The target is the ribonuclease P protein component from Xanthomonadales.

Target sequence: MAPATFPRAARLLTPRDFARLRNASRRIGTRHLTAEVAVRDTGGARLGLAVSRRVSKSAVHRNRIKRIARDSFRRHRGTLPAVDILVIARGSADHEDNPSLHAEFVRLWQRIAALNAADATGTMRD

Starting binder sequence: SEEENARIVEELLAELARLMEEFSKPAPDSPALDQAASVYGYIVVEGKYPPPTAEEVRDAIEEIVEIIEQYRKEVEAAEAAQ

Here is the predicted structure of the unmutated complex.
Amino acid sequence: MAPATFPRAARLLTPRDFARLRNASRRIGTRHLTAEVAVRDTGGARLGLAVSRRVSKSAVHRNRIKRIARDSFRRHRGTLPAVDILVIARGSADHEDNPSLHAEFVRLWQRIAALNAADATGTMRD
Amino acid sequence: SEEENARIVEELLAELARLMEEFSKPAPDSPALDQAASVYGYIVVEGKYPPPTAEEVRDAIEEIVEIIEQYRKEVEAAEAAQ
Repeated sequence: MAPATFPRAARLLTPRDFARLRNASRRIGTRHLTAEVAVRDTGGARLGLAVSRRVSKSAVHRNRIKRIARDSFRRHRGTLPAVDILVIARGSADHEDNPSLHAEFVRLWQRIAALNAADATGTMRD
Repeated sequence: SEEENARIVEELLAELARLMEEFSKPAPDSPALDQAASVYGYIVVEGKYPPPTAEEVRDAIEEIVEIIEQYRKEVEAAEAAQ
């Protein structure tokens, strides 16, 4: 049963959390987003967000992107494997409307799930 | 020199990590922690290749310091109102 909440335990917050991504992550991209993904031993998927001032000088715009990301992750977390995910917004994300960003996040989660499923079966897709 | 610049960047990254560790370990129940983690995660994960410049790391340090200072002011104001 997929959780409907975004608890603190599902967030990447500490230097230790990010250290694993630096050393053993895979990069997955969409048009407006980049994700660094690292496999976890146990637990559910966790999310970190990096929306820099280079994406937008407006805190309101950056928070919009983060809010959509968190909402989408909360809804889809149960379908994801045990991974840590850092989502990095590209500059172009600021120019997308809410429905388009929501769709982009759904595509991102699907690619992450497909990648780990391929790895689990020993089949790699380029 | 390139070696001196690399040493400066490593010292600044160590300072950045200390700031983030000190803030994240007591784990404030606040959006400020998520904001600081966003700055930290960007510079240390996206900047792994190529490494960030000293200026980029100094900017990240300044941004996290600002977030922490604003959080502390909000906590102080809330305590004074009790």

All structures and changes in binding described here are computed predictions, and none has been measured.

Q: Is binding preserved, improved, or reduced following Y to M at position 40, in the binder's second helix?

A: Greatly reduced, the prediction says. Like Y40, methionine lies against the target's P15 and F18, but a flexible chain may fit them less well than a flat ring. The binder's E66 also loses its salt bridge to target R53. The starting design remains the template.

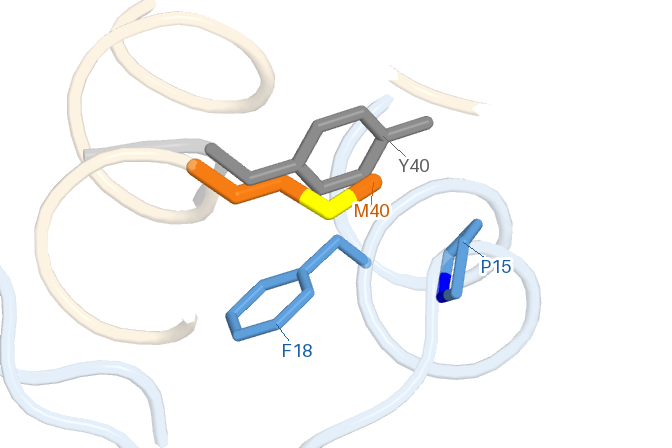
Y to M at position 40 beside target P15 and F18, with the old side chain gray, the new one orange and the target's residues blue. Only one of the repeated predictions is pictured each time, with dashes for its possible hydrogen bonds; the text follows the consensus of the predictions, so the two can differ.

Q: Can you tell me whether binding gets worse or better with E to N at position 21, in the first helix?

A: Most likely neither. E21 only grazes the target's P15, and asparagine rests against it more fully, with no predicted benefit. The replacement is not kept.

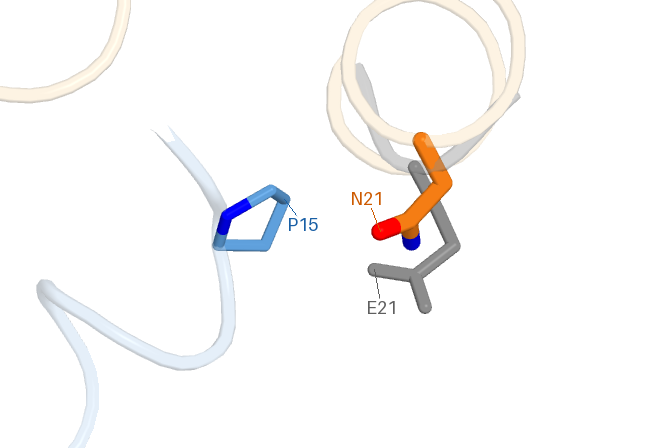
E to N at position 21, with target P15.

Q: Does K to E at position 48, together with K to A at position 73, leave affinity intact?

A: No, predicted affinity drops. K48, in the second helix, leans on the target's R22, hydrogen-bonds to S25 and forms a salt bridge with E36. Glutamate gives these up and merely brushes target R27. Position 73, in the third helix, has no lasting contact either way. The charge reversal is the natural suspect, though this candidate alone cannot prove it.

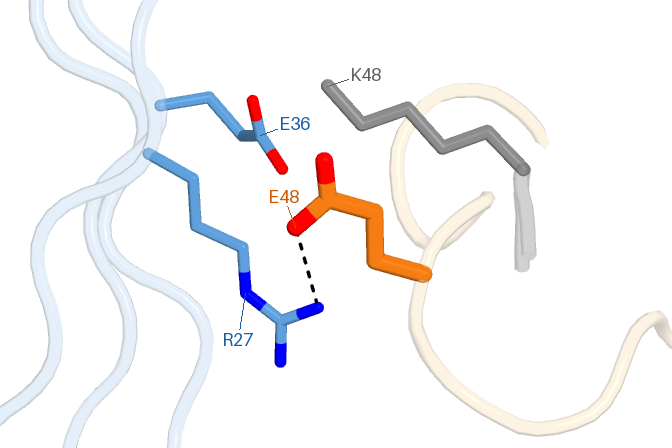
K to E at position 48 near target R27 and E36, with the old binder laid onto the new pose.

Q: Would ordering K to A at position 73 by itself give me a better binder?

A: No, an equivalent one is expected. Neither side chain engages the target, which points to position 48 as the source of the previous loss. The template is unchanged.

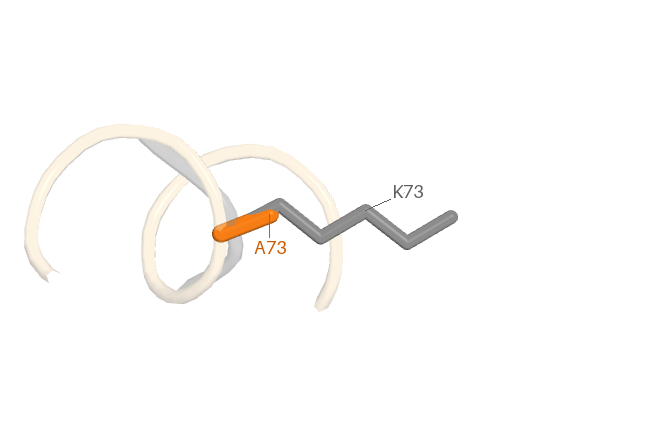
K to A at position 73, with no target residue close enough to draw.

Q: Suppose S to P at position 24 and Y to F at position 40 were introduced. What would happen to binding?

A: It would probably weaken a great deal. Proline loses the contact S24 makes with the target's T14 and may distort the first helix. Phenylalanine still covers target P15 and F18. New salt bridges from binder D29 and D34 to target R11 and R70 do not compensate, and the blame cannot be divided between the replacements.

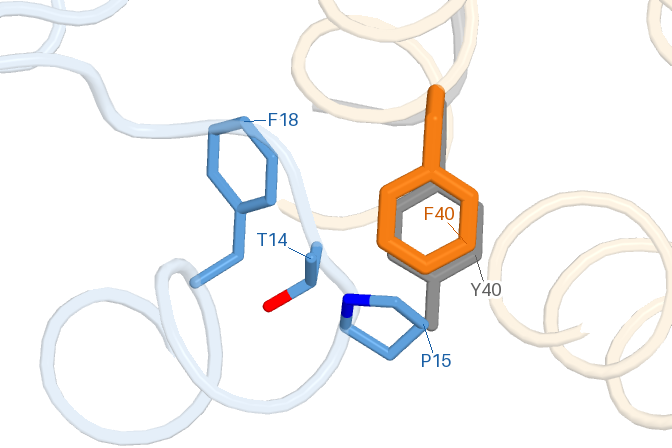
Y to F at position 40, with target T14, P15 and F18.

Q: Is binding preserved, improved, or reduced following Y to A at position 40 and E to P at position 46?

A: Sharply reduced in the prediction, which cannot place the binder reliably. Alanine removes the ring that meets the target's P15 and F18. Proline removes the side chain that pairs with target R27 and touches I88, and it may disrupt the second helix. Either could be responsible.

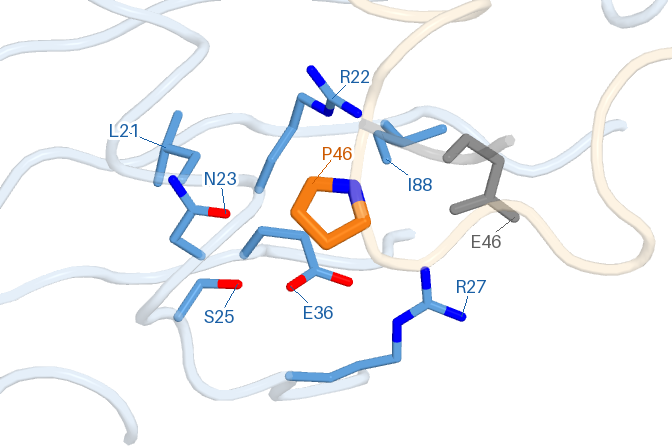
E to P at position 46, laid onto the template's pose, near target residues including R27, E36 and I88.

Q: Does binding get worse or better with S to T at position 24?

A: Most likely neither. Threonine, also small and polar, keeps the contact with the target's T14. The binder's V44 additionally reaches target F18, to little effect, and the template keeps its serine.

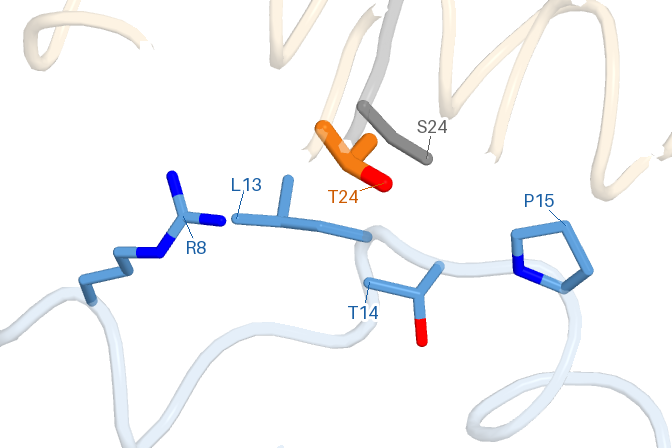
S to T at position 24, with target R8, L13, T14 and P15.

Q: Does S to Q at position 24 leave affinity intact?

A: No, computed affinity falls. Glutamine still touches the target's T14 and adds a hydrogen bond to the backbone of L13, but binder K48 comes away from target R22. The longer side chain may shift how the binder sits, so an extra hydrogen bond need not be a net gain.

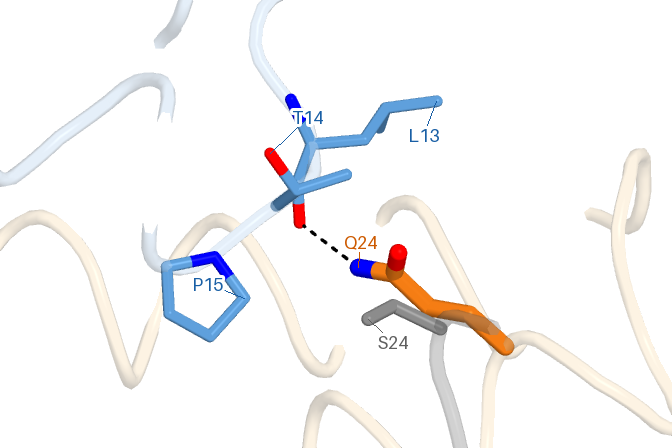
S to Q at position 24, with target L13, T14 and P15.

Q: Would ordering Y to H at position 40 give me a better binder than I have now?

A: No, a predicted equivalent, so tyrosine stays. Histidine sits against the target's P15 and F18, while binder A27 gains a backbone hydrogen bond to target R8. Methionine touched the same pair and fared far worse, which suggests that ring shape matters here.

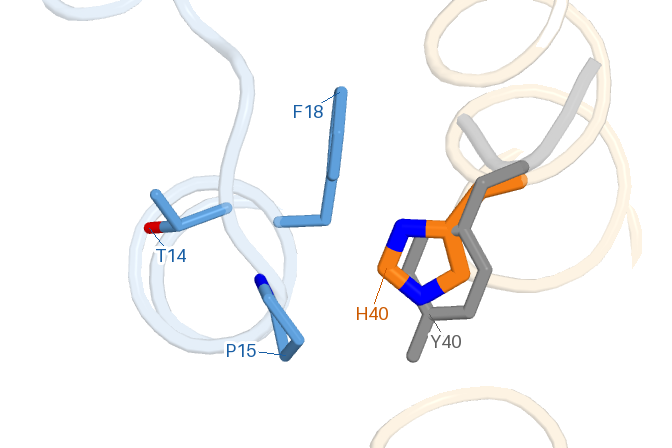
Y to H at position 40, with target T14, P15 and F18.

Q: Suppose E to R at position 21 and D to Y at position 34 were introduced. What would happen?

A: Binding would probably weaken severely. Arginine settles against the target's P15 but adds positive charge near an arginine-rich surface. In the second helix, tyrosine trades D34's salt bridge with target R11 for a hydrogen bond and contact with R11 and L13. Binder Y42 and V45 also lose touch with target S52 and F18, respectively. Both replacements make the binder less negative, and both may contribute.

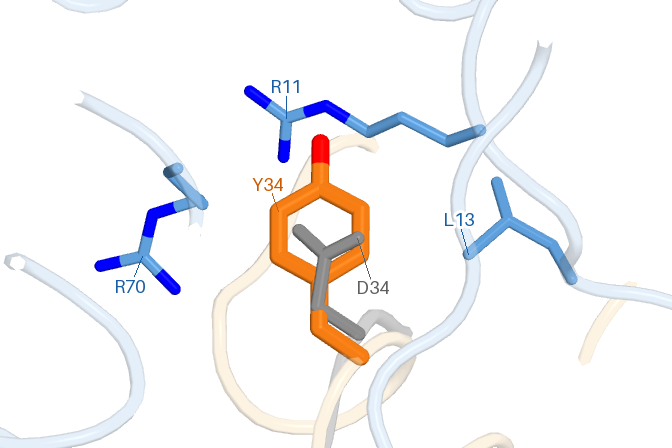
D to Y at position 34, with target R11, L13 and R70.

Q: Is binding preserved, improved, or reduced following A to Y at position 27, in the loop after the first helix?

A: Preserved, according to the prediction. A27 hardly reaches the target's R8, and tyrosine finds no stable partner. Binder D34 switches its salt bridge from target R11 to R70, and binder A37 and V45 slip off target F18, at no evident cost. The template stands.

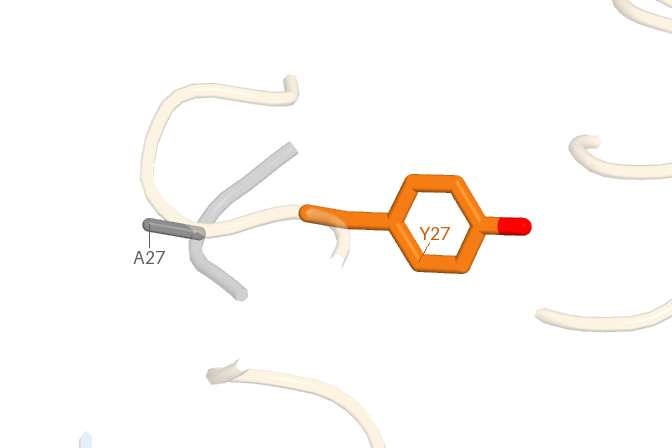
A to Y at position 27, with the old binder laid onto the new pose and no target residue close enough to draw.

Q: Can you tell me whether binding gets worse or better with A to W at position 37, in the second helix?

A: Worse, most likely. A37 tucks against the target's L13 and F18. Tryptophan extends to T14 and P15 as well, but binder M20 loses target P15 and binder L33 loses target L13. The large ring appears to crowd out its neighbours.

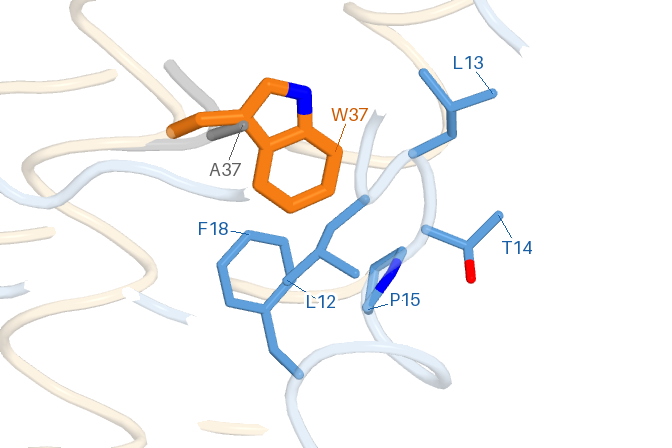
A to W at position 37, with target L12, L13, T14, P15 and F18.

Q: Does L to K at position 33, with Y to W at position 42, both in the second helix, leave affinity intact?

A: No, modelled affinity drops steeply. Lysine gives up L33's hydrophobic contact with the target's L13 and brings a like charge close to R8. Tryptophan keeps target A50 and S52 but exchanges I88 for R54. Binder K48 also loses its bonds to target S25 and E36. Neither replacement can be singled out.

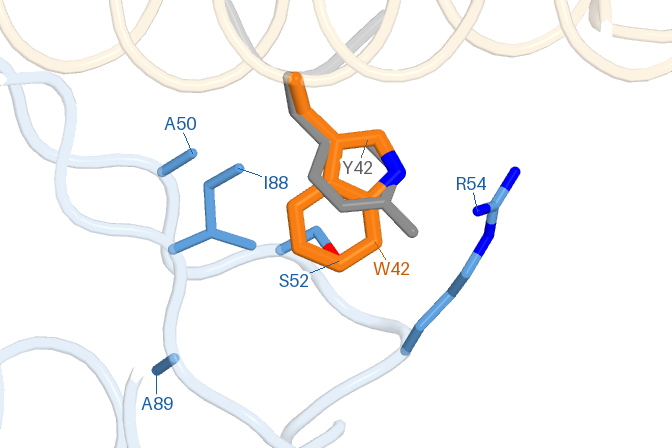
Y to W at position 42, with target A50, S52, R54, I88 and A89.

Q: Would ordering P to S at position 50, in the loop after the second helix, give me a better binder?

A: Yes, a better one is predicted, and it becomes the template. Neither residue holds a contact with the target, so the effect is probably indirect: removing proline may let the helix end settle differently. Binder Y49 now meets target R27, and binder K48 hydrogen-bonds to the backbone of target S25. Binder V44 takes over from V45 against target F18, while binder Y42 leaves target S52.

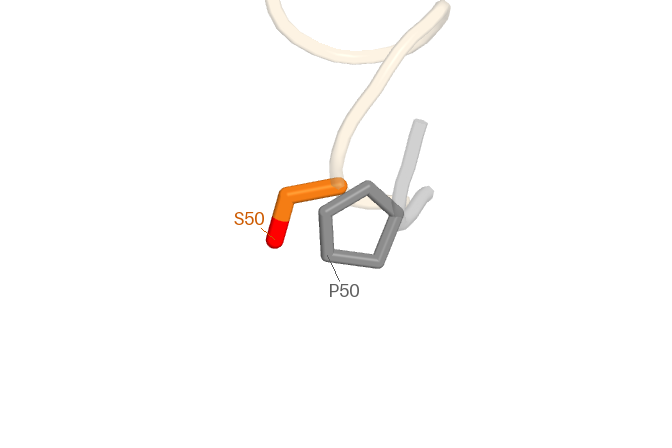
P to S at position 50, with no target residue close enough to draw.

Q: Suppose V to S at position 44, in the second helix, were introduced. What would happen to binding?

A: Probably little change at all. V44 lies against the target's F18 and R22, with a backbone hydrogen bond to R22. Serine loses the packing but still hydrogen-bonds to R22, and binder V45 returns to target F18, perhaps making up the difference. Valine stays.

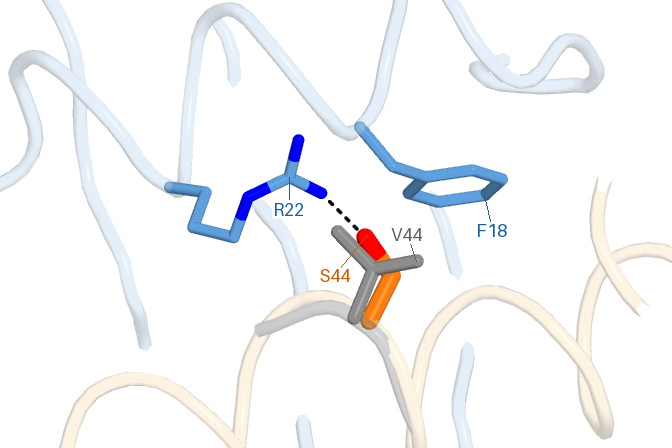
V to S at position 44, with target F18 and R22.

Q: Is binding preserved, improved, or reduced following A to V at position 37 and V to E at position 44?

A: Much reduced, by prediction. Valine at 37 keeps the target's L13 and F18, though it may be a tight fit. Glutamate at 44 only skims target F18 and R22, and the hydrogen bond to R22 is gone. Binder Y42 also loses target A50. Either replacement, or both, could account for the drop.

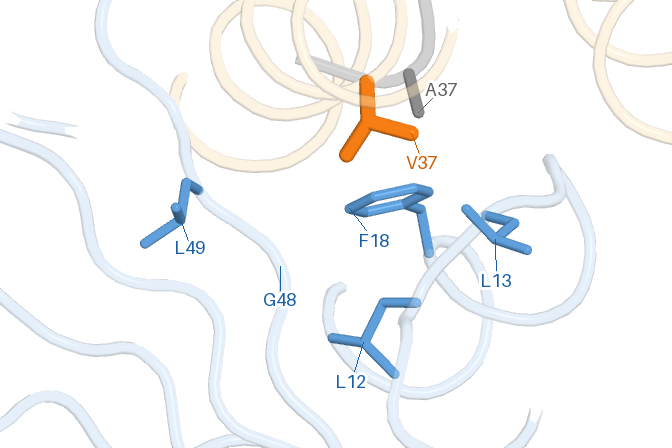
A to V at position 37, with target L12, L13, F18, G48 and L49.

Q: Does binding get worse or better with D to Y at position 34 on its own?

A: Worse, most likely. Tyrosine lies along the target's R11 and L13, but the salt bridge to R11 disappears, and binder E46 loses contact with target I88. Among these arginines, a negative charge seems more useful than added surface.

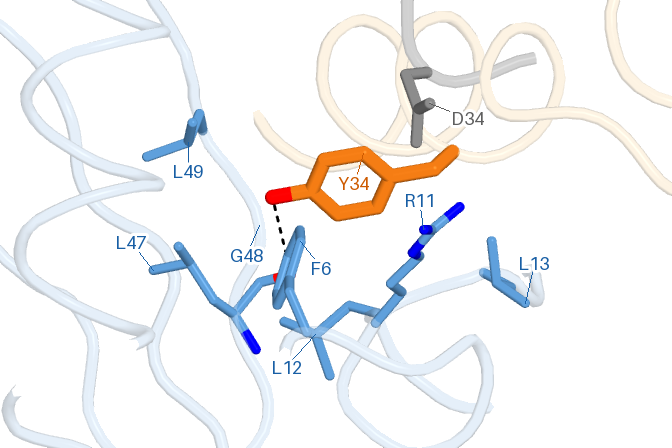
D to Y at position 34, with target residues including R11, L12 and L13.

Q: Does A to T at position 17, together with S to Q at position 38, leave affinity intact?

A: No, predicted affinity actually increases, and this candidate becomes the template. In the first helix, threonine just brushes the target's P15, as alanine did. In the second, S38 hydrogen-bonds to the backbone of target L49 and V51. Glutamine keeps the V51 bond, lies against L49 and A50, and reaches target K66 with a new hydrogen bond. Binder E63 and E66 let go of target R53. The contacts point toward Q38, but neither replacement is tested alone.

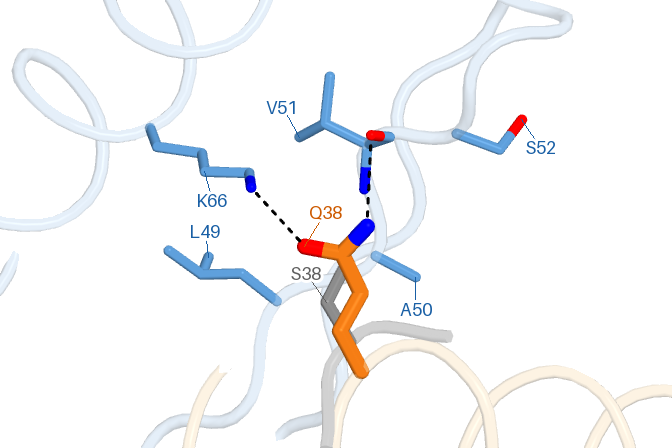
S to Q at position 38, with target L49, A50, V51, S52 and K66.

Q: Would ordering V to L at position 45 and E to W at position 46 give me a better binder?

A: No, a far worse one is expected. In the second helix, leucine keeps V45's contacts with the target's F18, L21, E36 and L86 and adds R22, while binder V44 loses target F18. Tryptophan still touches target I88 but forfeits E46's salt bridge with R27. Crowding and the lost charge are both plausible causes.

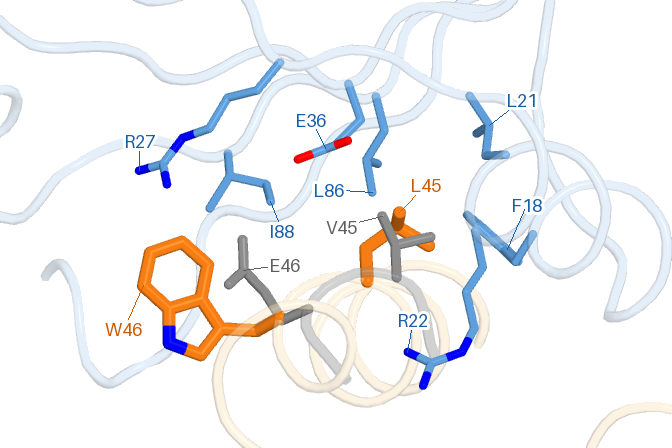
V to L at position 45 and E to W at position 46, with target residues including F18, L21, R27, L86 and I88.

The best design carries P to S at position 50, A to T at position 17 and S to Q at position 38. It is predicted to bind far better than the starting design, with a confidently modelled interface.

Final binder sequence: SEEENARIVEELLAELTRLMEEFSKPAPDSPALDQAAQVYGYIVVEGKYSPPTAEEVRDAIEEIVEIIEQYRKEVEAAEAAQ

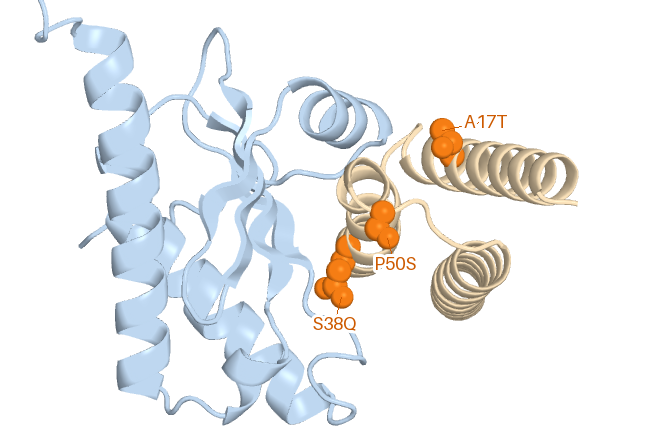
The final complex, with the target pale blue, the binder pale orange and the side chains that differ from the start as orange spheres.

The predictions favor an interface carried mainly by the binder's second helix. Against the target's L13, P15 and F18, they favor leucine at binder position 33, a small residue at 37 and a ring such as tyrosine or histidine at 40. The best design also sets Y42 against target A50 and I88, and V45 against target F18, L21 and L86. Binder position 24 suits serine or threonine, and 44 accepts valine or serine.

Around that core, the favored arrangement has acidic binder residues at 34 and 46 facing target R11 and R27, and lysine at 48 beside target R22 and S25. It also has glutamine at binder position 38 reaching target V51 and K66, and serine in the loop at 50. Candidates that add bulk at 37, 42 or 45, put proline at 24 or 46, or bring positive charge toward the target's arginines all fare worse in prediction, although most carry a second replacement that may share the blame.